# Changes to an antibody Fv against Agrococcus acetone carboxylase

The target is acetone carboxylase from Agrococcus: MLDGGSGEARCSASGCGATAAHALHWRNPRIHSADRVKTWAACDEHRETLAAWLRSRGFPVTATAFGETVERIA

Starting Fv, with heavy (HC) and light (LC) chains each numbered sequentially: VH: EVQLLQSGAELVRPGALVKLSCKASGFSVKDNGIHWVKQRPEQGLEWFGWISPILDDLIYDPKFQGKASITADTSSNTAYLQLSSLTSEDTAVYYCAGPSVGLDGMGYWGQGTSVTVSS VL: DVLMTQTPLSLPVSLGDQASISCRSSQSLLDSNGNNLLEWYLQKPGQSPKLLIYKASNRESGVPDRFSGSGSGTDFTLKISRVEAEDLGVYYCFQDRKAPFTFGGGTKLEIK

Predicted complex (target, then binder):
């Protein structure tokens, strides 16, 4: 499903080669505190799909433009 | 059709290092992740740690931090548990297990690997 | 850490009896979606554990409907309506609400 990017502007959805326009910042509250934030890259097409997947597991998610960072998610 | 096949029994000396494997078929280690569970002889189940490549999660029960190293090789669809500085307290059966309901419920279990630490 | 306390430690039964096993957690197991992150497992002698119930009350595929889970927050119960010989073994509750994830101490269901 995912291929974590380092700084490449490609969507994290499996099999998608589209240019990322968004960053999805999220955390797993079962394991991590508000200060441990992880990031997926998303194209316009997959932004909502990936965000919904994360939220359905109880993970808080904040979307930004690609390249922006989020230090905390409550 | 899902199978988690664990490596064979280990008889080792104190202070040794052992690396246990858990090869999945019908189940993606990358997409699902793997728990490790310890059971000492005649005792209960003890959660040991969790790795999820898709979530970039790696976490241990603090009691086993420094003792254990959990890794996954997504290209071979295999998870590994490395145990170091073995003592008699490490004598146990070690299970790998994976979620069957999203990221919940350890519905798939390996057969267990027996590790015996004998002086 | 979330402490999981099971009672009783041993539950002797006759075949056909109803059995009830309690699990209490030191913290609420409710997540932000309203799910109780509590599971029940059965381990028969010489076998790997088997998932019976997830999210407190949902039966895993292939688990007979004589098994039911209930409870919320910190207080959970597993019931077996009519115990069969294949049900004998050790039952564990497990929480994956907050790491480190933890098992209860186990309840041995055995023939009296």
């Amino acid at each position: 499903m995912l291929d974590g990017g380092s700084g490449e502007a490609r969507c994290s959805a499996s099999g998608c080669g589209a240019t990322a326009a968004h960053a999805l910042h999220w955390r797993n509250p079962r394991i991590h505190s508000a200060d441990r934030v992880k990031t997926w890259a998303a194209c316009d097409e997959h932004r909502e799909t990936l965000a919904a997947w994360l939220r359905s597991r109880g993970f808080p998610v904040t979307a930004t433009a690609f390249g922006e960072t989020v230090e905390r998610i409550a | 059709e899902v199978q988690l096949l664990q490596s064979g029994a280990e008889l080792v000396r104190p202070g040794a290092l052992v690396k246990l494997s858990c090869k999945a078929s019908g189940f993606s280690v990358k997409d699902n992740g793997i728990h490790w569970v310890k059971q000492r002889p005649e005792q209960g189940l003890e959660w040991f740690g969790w790795i999820s490549p898709i979530l970039d999660d790696l976490i241990y029960d603090p009691k086993f931090q420094g003792k254990a190293s959990i890794t996954a090789d997504t290209s071979s669809n295999t998870a590994y548990l490395q145990l170091s500085s073995l003592t008699s307290e490490d004598t146990a059966v070690y299970y790998c297990a994976g979620p069957s309901v999203g990221l919940d419920g350890m519905g798939y279990w390996g057969q267990g690997t027996s590790v015996t630490v004998s002086s | 850490d979330v402490l999981m306390t099971q009672t009783p430690l041993s539950l002797p039964v006759s075949l056909g009896d109803q059995a009830s096993i309690s699990c209490r957690s030191s913290q609420s197991l409710l997540d932000s979606n309203g799910n109780n992150l509590l599971e029940w497992y059965l381990q028969k002698p010489g076998q790997s554990p088997k998932l019976l119930i997830y999210k407190a009350s949902n039966r895993e595929s292939g688990v007979p409907d004589r098994f039911s889970g209930s409870g919320s927050g910190t207080d959970f119960t597993l019931k077996i309506s009519r115990v069969e010989a294949e049900d004998l073994g050790v039952y564990y509750c497990f929480q994956d609400r907050k790491a480190p994830f933890t098992f209860g101490g186990g309840t041995k269901l055995e023939i009296k």

All complexes here are computer models, and all binding outcomes are predictions rather than measurements.

## LC S32A + LC F101R

LC S32 grazes target G58, and LC F101 rests against target R30. Changing both gives a large predicted loss against the starting design, our baseline. The mutant has no reliable docking arrangement. An arginine beside target R30 could repel it, though neither change is tested alone.

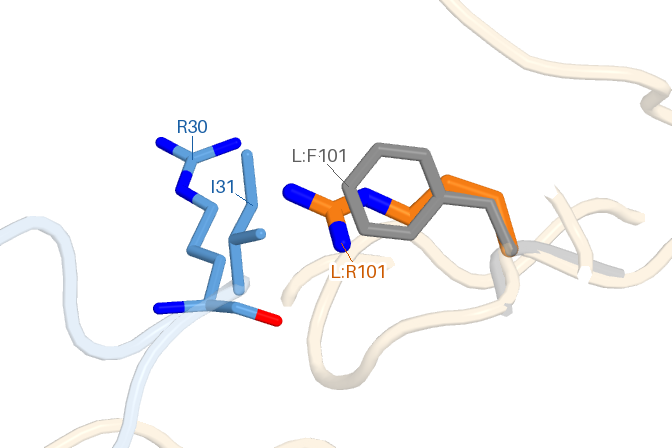
LC F101R overlaid on the baseline pose near target R30 and I31, with the old side chain gray, the new one orange and the target blue. Here and below, any dashes link polar atoms that lie close in one sampled model; the text counts only contacts that most of the models share.

## HC D31E + HC D56L

HC D31 has no lasting contact, while HC D56 hydrogen-bonds to target K38 through its backbone. Predicted binding is essentially unchanged, so the baseline stays. HC E31 bonds to target S14, and HC L56 keeps the backbone bond while leaning on K38. HC L103 loses target R57, perhaps offsetting those additions.

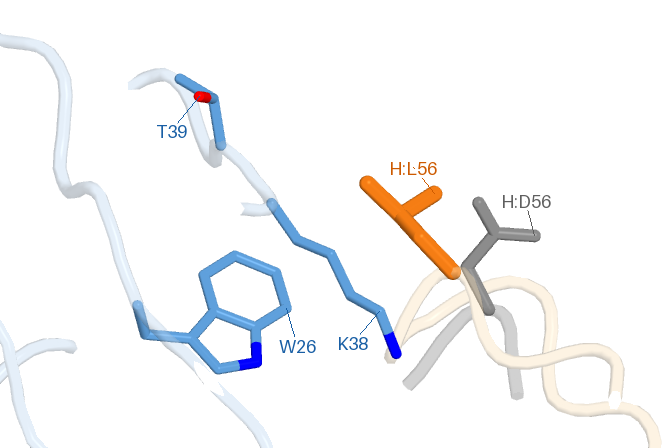
HC D56L with target W26, K38 and T39.

## HC I54Y + LC D96Y

HC I54 brushes target W40 and W53; LC D96 holds target R30 by a salt bridge and a backbone hydrogen bond. The result is a predicted loss. The model cannot place this mutant with confidence. Removing the arginine's charge partner is a plausible cause, as is crowding from either tyrosine.

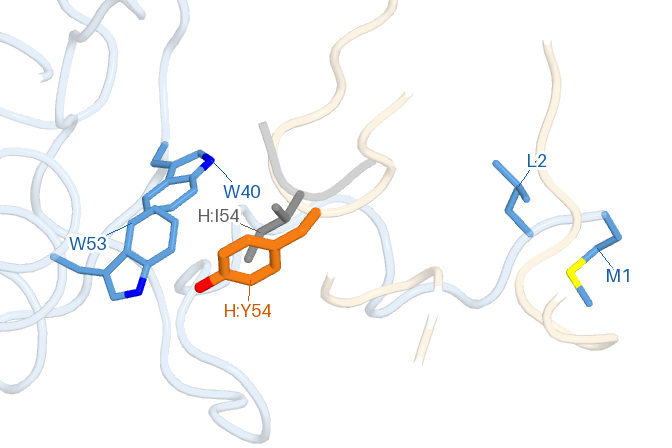
HC I54Y with target M1, L2, W40 and W53.

## HC D57E + LC R97Q

HC D57 hydrogen-bonds to target N28, touches I31 and forms a salt bridge with K38. LC R97 skims target P29 and R30. The prediction stays level, and neither change is kept. HC E57 adds packing against target N28 but lacks the salt bridge, possibly an even trade. LC S32 also gains a bond to the target G58 backbone.

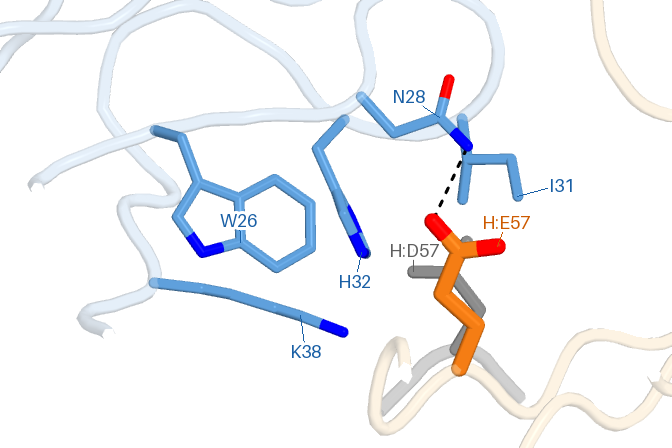
HC D57E with target N28, I31, H32 and K38.

## HC D31T + HC L55K

HC D31 has no steady partner, but HC L55 nestles among target W26, W53 and F59, its backbone bonded to K38. A large predicted loss follows, with no dependable pose. Burying a charged lysine in that aromatic patch is the likeliest cost.

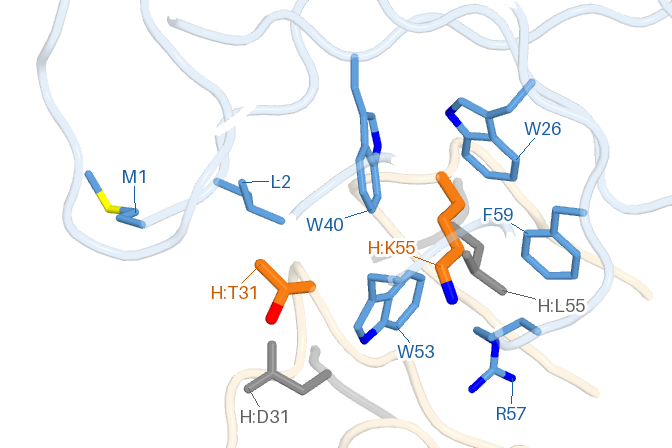
HC L55K + HC D31T with target W26, W40, W53 and F59.

## HC W50F + HC L103K

HC W50 just reaches target I31, and HC L103 lies against target R57 and F59. This mutant shows a predicted loss. Neither new residue holds a steady contact. Lysine probably suits the neighborhood of an arginine and a phenylalanine poorly, though the smaller ring at HC 50 may contribute.

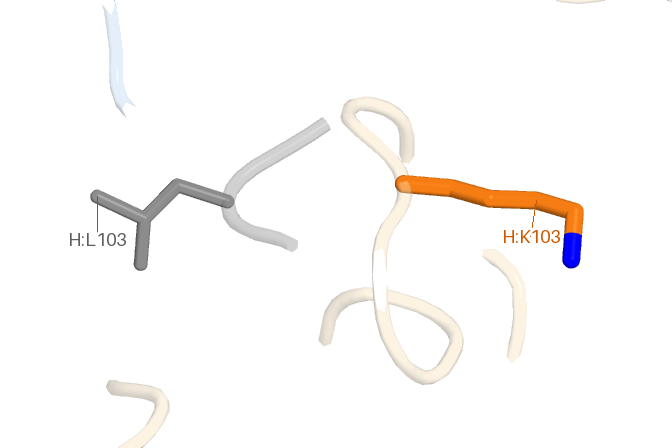
HC L103K, with the baseline binder overlaid on the mutant's pose.

## HC K30L + LC L37Y

HC K30 makes no consistent contact, and LC L37 flanks target R30. Together the changes bring a predicted loss. LC Y37 still meets R30 and HC L30 remains unengaged, so the contacts do not explain it.

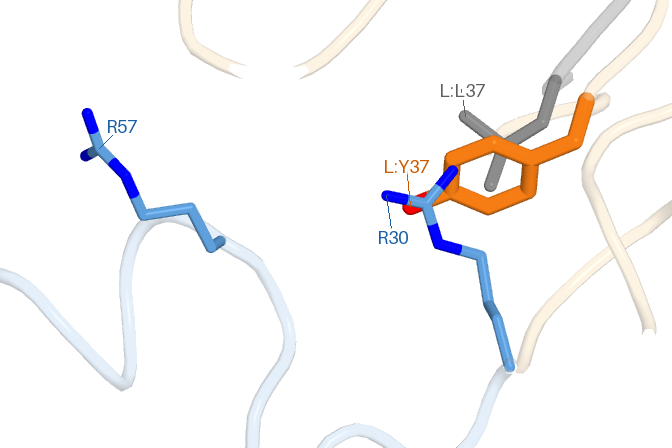
LC L37Y with target R30 and R57.

## HC D57E + LC E60F

HC D57 engages target N28, I31 and K38, whereas LC E60 has no stable contact. The pair yields a predicted gain and becomes the baseline.

HC E57 keeps the bond to target N28 and the K38 salt bridge, and now reaches H32. LC F60 finds no partner. Glutamate's extra methylene may improve the fit, but the same change was neutral alongside LC R97Q, so it cannot take sole credit.

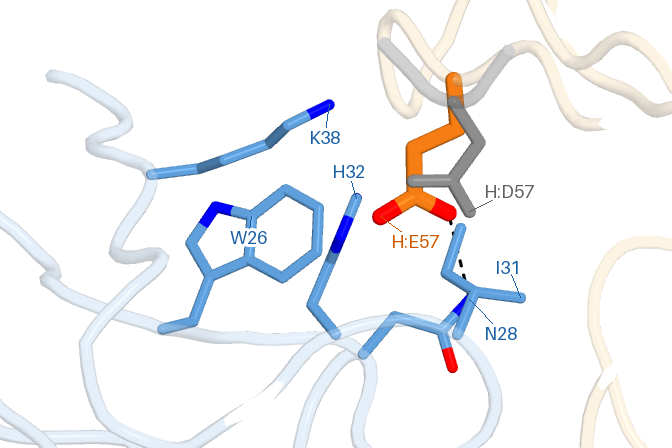
HC D57E among target W26, N28, I31, H32 and K38.

## HC L55V + LC S32Y

In this baseline HC L55 contacts target W26, W40, W53 and F59, and LC S32 grazes target G58. The outcome is a predicted loss. HC V55 gives up W40 and F59, suggesting that valine is too short for the patch. New contacts, including LC Y32 against target G58 and P60, apparently cannot compensate.

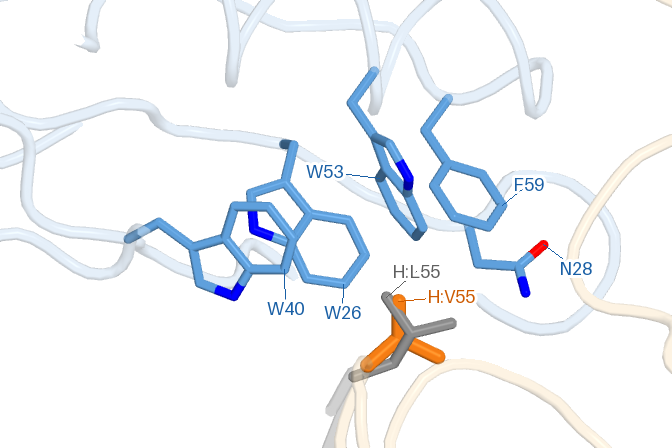
HC L55V with target W26, W40, W53 and F59.

## HC G102L + LC R97Q

HC G102 bonds to target R30 through its backbone, and LC R97 lightly touches target P29 and R30. A predicted gain carries both changes into the baseline.

HC L102 retains the bond and adds packing against R30, while LC N33 regains a bond to the target S56 backbone. LC Q97 stays peripheral. Leucine covering the arginine's aliphatic stem is a reasonable explanation, although no mutant isolates it.

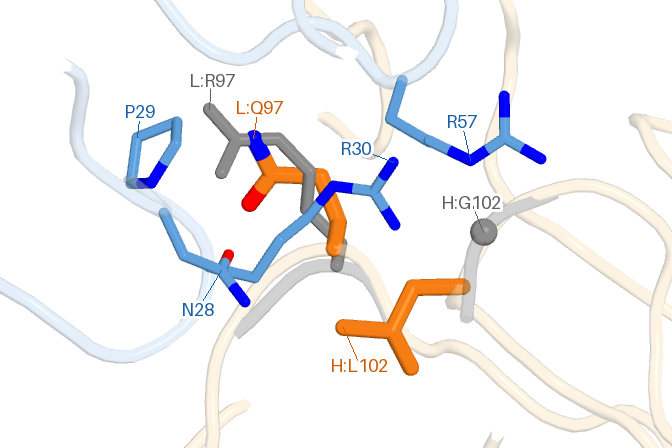
HC G102L + LC R97Q with target N28, P29, R30 and R57.

## HC L102Y + LC K98Y

HC L102 both bonds to and cushions target R30; LC K98 skims target P29 and R30. Here the predicted loss is large. HC Y102 has no steady contact, and the LC D96 salt bridge and the LC N33 bond to target S56 disappear. The bulky ring may disrupt the pocket around the arginine.

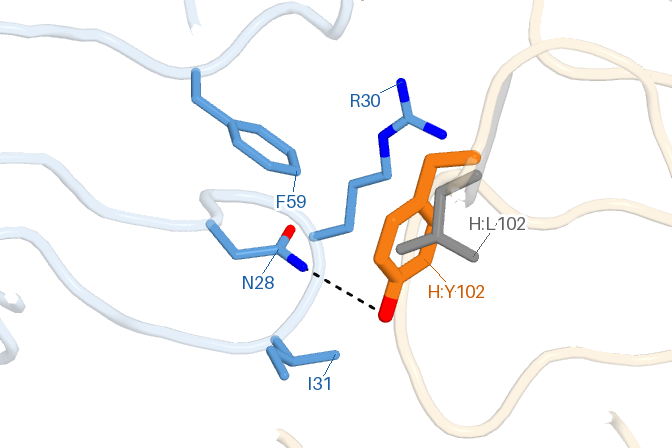
HC L102Y with target N28, R30, I31 and F59.

## HC E57A + LC A99P

HC E57 contacts target W26, N28, I31 and K38. LC A99 touches target I31 and shares a backbone-to-backbone bond with R30. The mutant suffers a large predicted loss and cannot be docked convincingly. Either change could be responsible: alanine lacks the carboxylate, and proline removes a backbone NH while constraining the loop.

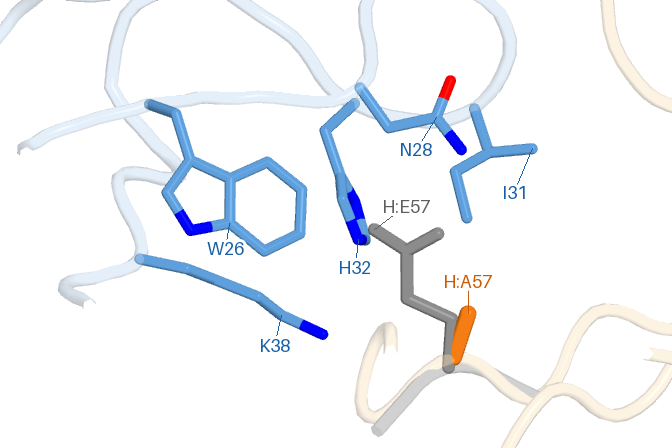
HC E57A overlaid on the baseline pose near target N28, I31 and K38.

## HC D56E + LC K98H

HC D56 makes its backbone bond to target K38, and LC K98 sits at the edge of target P29 and R30. These changes produce a predicted loss. HC E56 keeps its bond, but LC D96 loses both links to target R30. Histidine may disturb the light-chain loop that positions this aspartate.

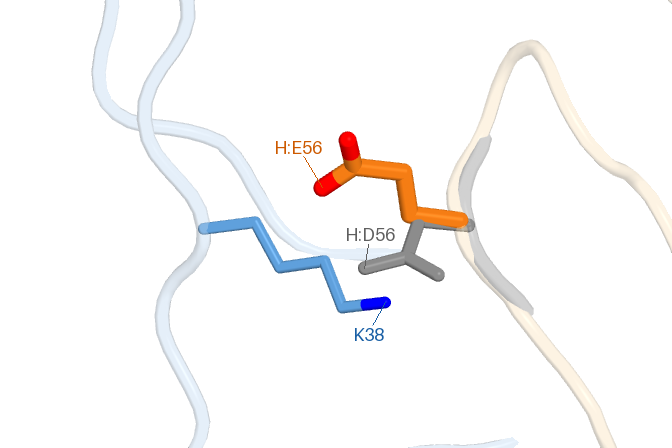
HC D56E with target K38.

## HC D56N + HC E57S

Both HC residues engage target K38, and HC E57 also meets target W26, N28 and I31. Replacing them leads to a large predicted loss. No trustworthy pose emerges. Stripping two negative charges from beside a lysine probably hurts, and serine lacks glutamate's reach.

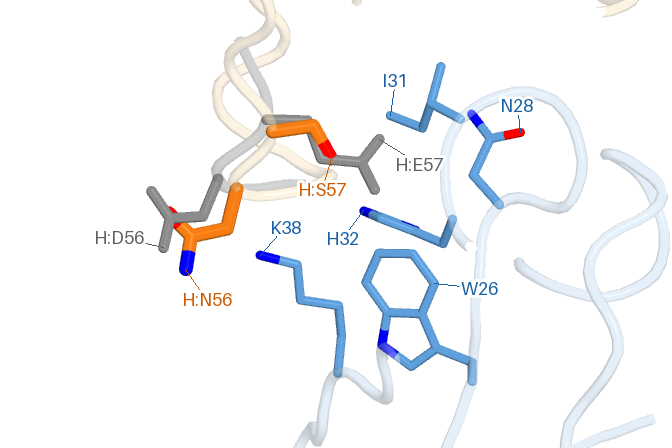
HC E57S + HC D56N with target W26, N28, I31 and K38.

## HC I54M + LC N33L

HC I54 now rests on target W40 and W53, while LC N33 bonds to the backbone of target R55 and S56. The predicted loss is large. HC M54 keeps both tryptophans and adds target M1, but LC L33 only touches target G58. The HC E57 salt bridge, the HC L102 backbone bond and HC V101's contact with target W53 also go. Losing asparagine's polar anchor may shift the whole interface.

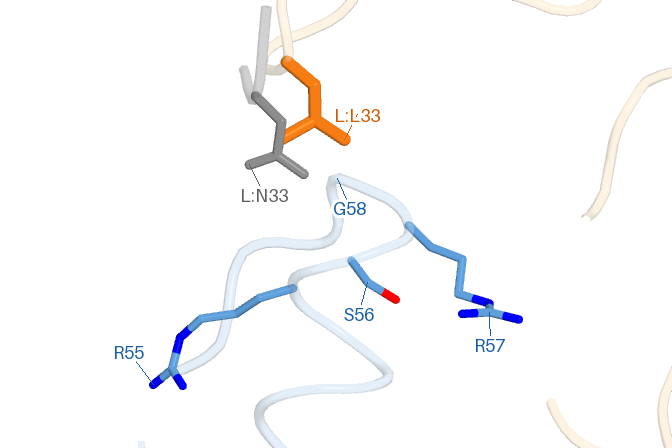
LC N33L with target R55, S56, R57 and G58.

## The resulting design

The best design carries HC D57E + HC G102L + LC E60F + LC R97Q, a large predicted gain over the start: VH: EVQLLQSGAELVRPGALVKLSCKASGFSVKDNGIHWVKQRPEQGLEWFGWISPILDELIYDPKFQGKASITADTSSNTAYLQLSSLTSEDTAVYYCAGPSVLLDGMGYWGQGTSVTVSS VL: DVLMTQTPLSLPVSLGDQASISCRSSQSLLDSNGNNLLEWYLQKPGQSPKLLIYKASNRFSGVPDRFSGSGSGTDFTLKISRVEAEDLGVYYCFQDQKAPFTFGGGTKLEIK

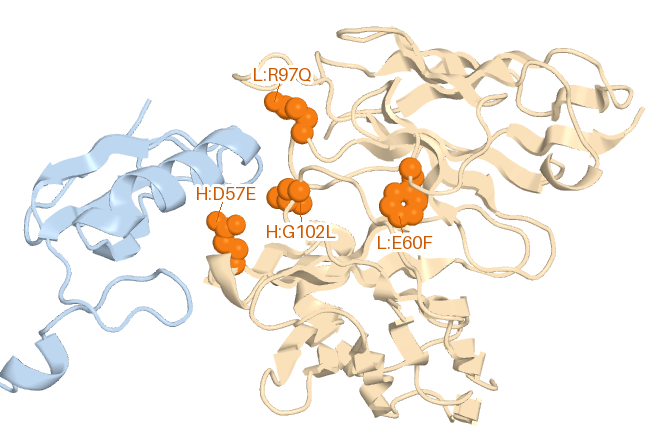
The final complex, with the target pale blue, the binder pale orange and the changed side chains as orange spheres.

The predictions favor enclosing target R30, with an acid at LC 96, hydrophobic side chains at LC 37, LC 101 and HC 102, and a backbone bond from LC A99. The target's aromatic patch of W26, W40, W53 and F59 suits aliphatic residues, especially leucine at HC 55, supported by HC I54 and HC V101. Target N28 and K38 favor an acid at HC 57, glutamate in the best design. LC N33 and HC L103 hold the target helix around R55 to R57 through hydrogen bonds and nonpolar contact, respectively.

Because the changes come in pairs, the cautions are inferences. The models disfavor positive charges at HC 55, HC 103 or LC 101, a shorter side chain at HC 55, small neutral residues at HC 57, tyrosine at HC 102 or LC 96, and changes that remove hydrogen bonding at LC 33 or LC 99.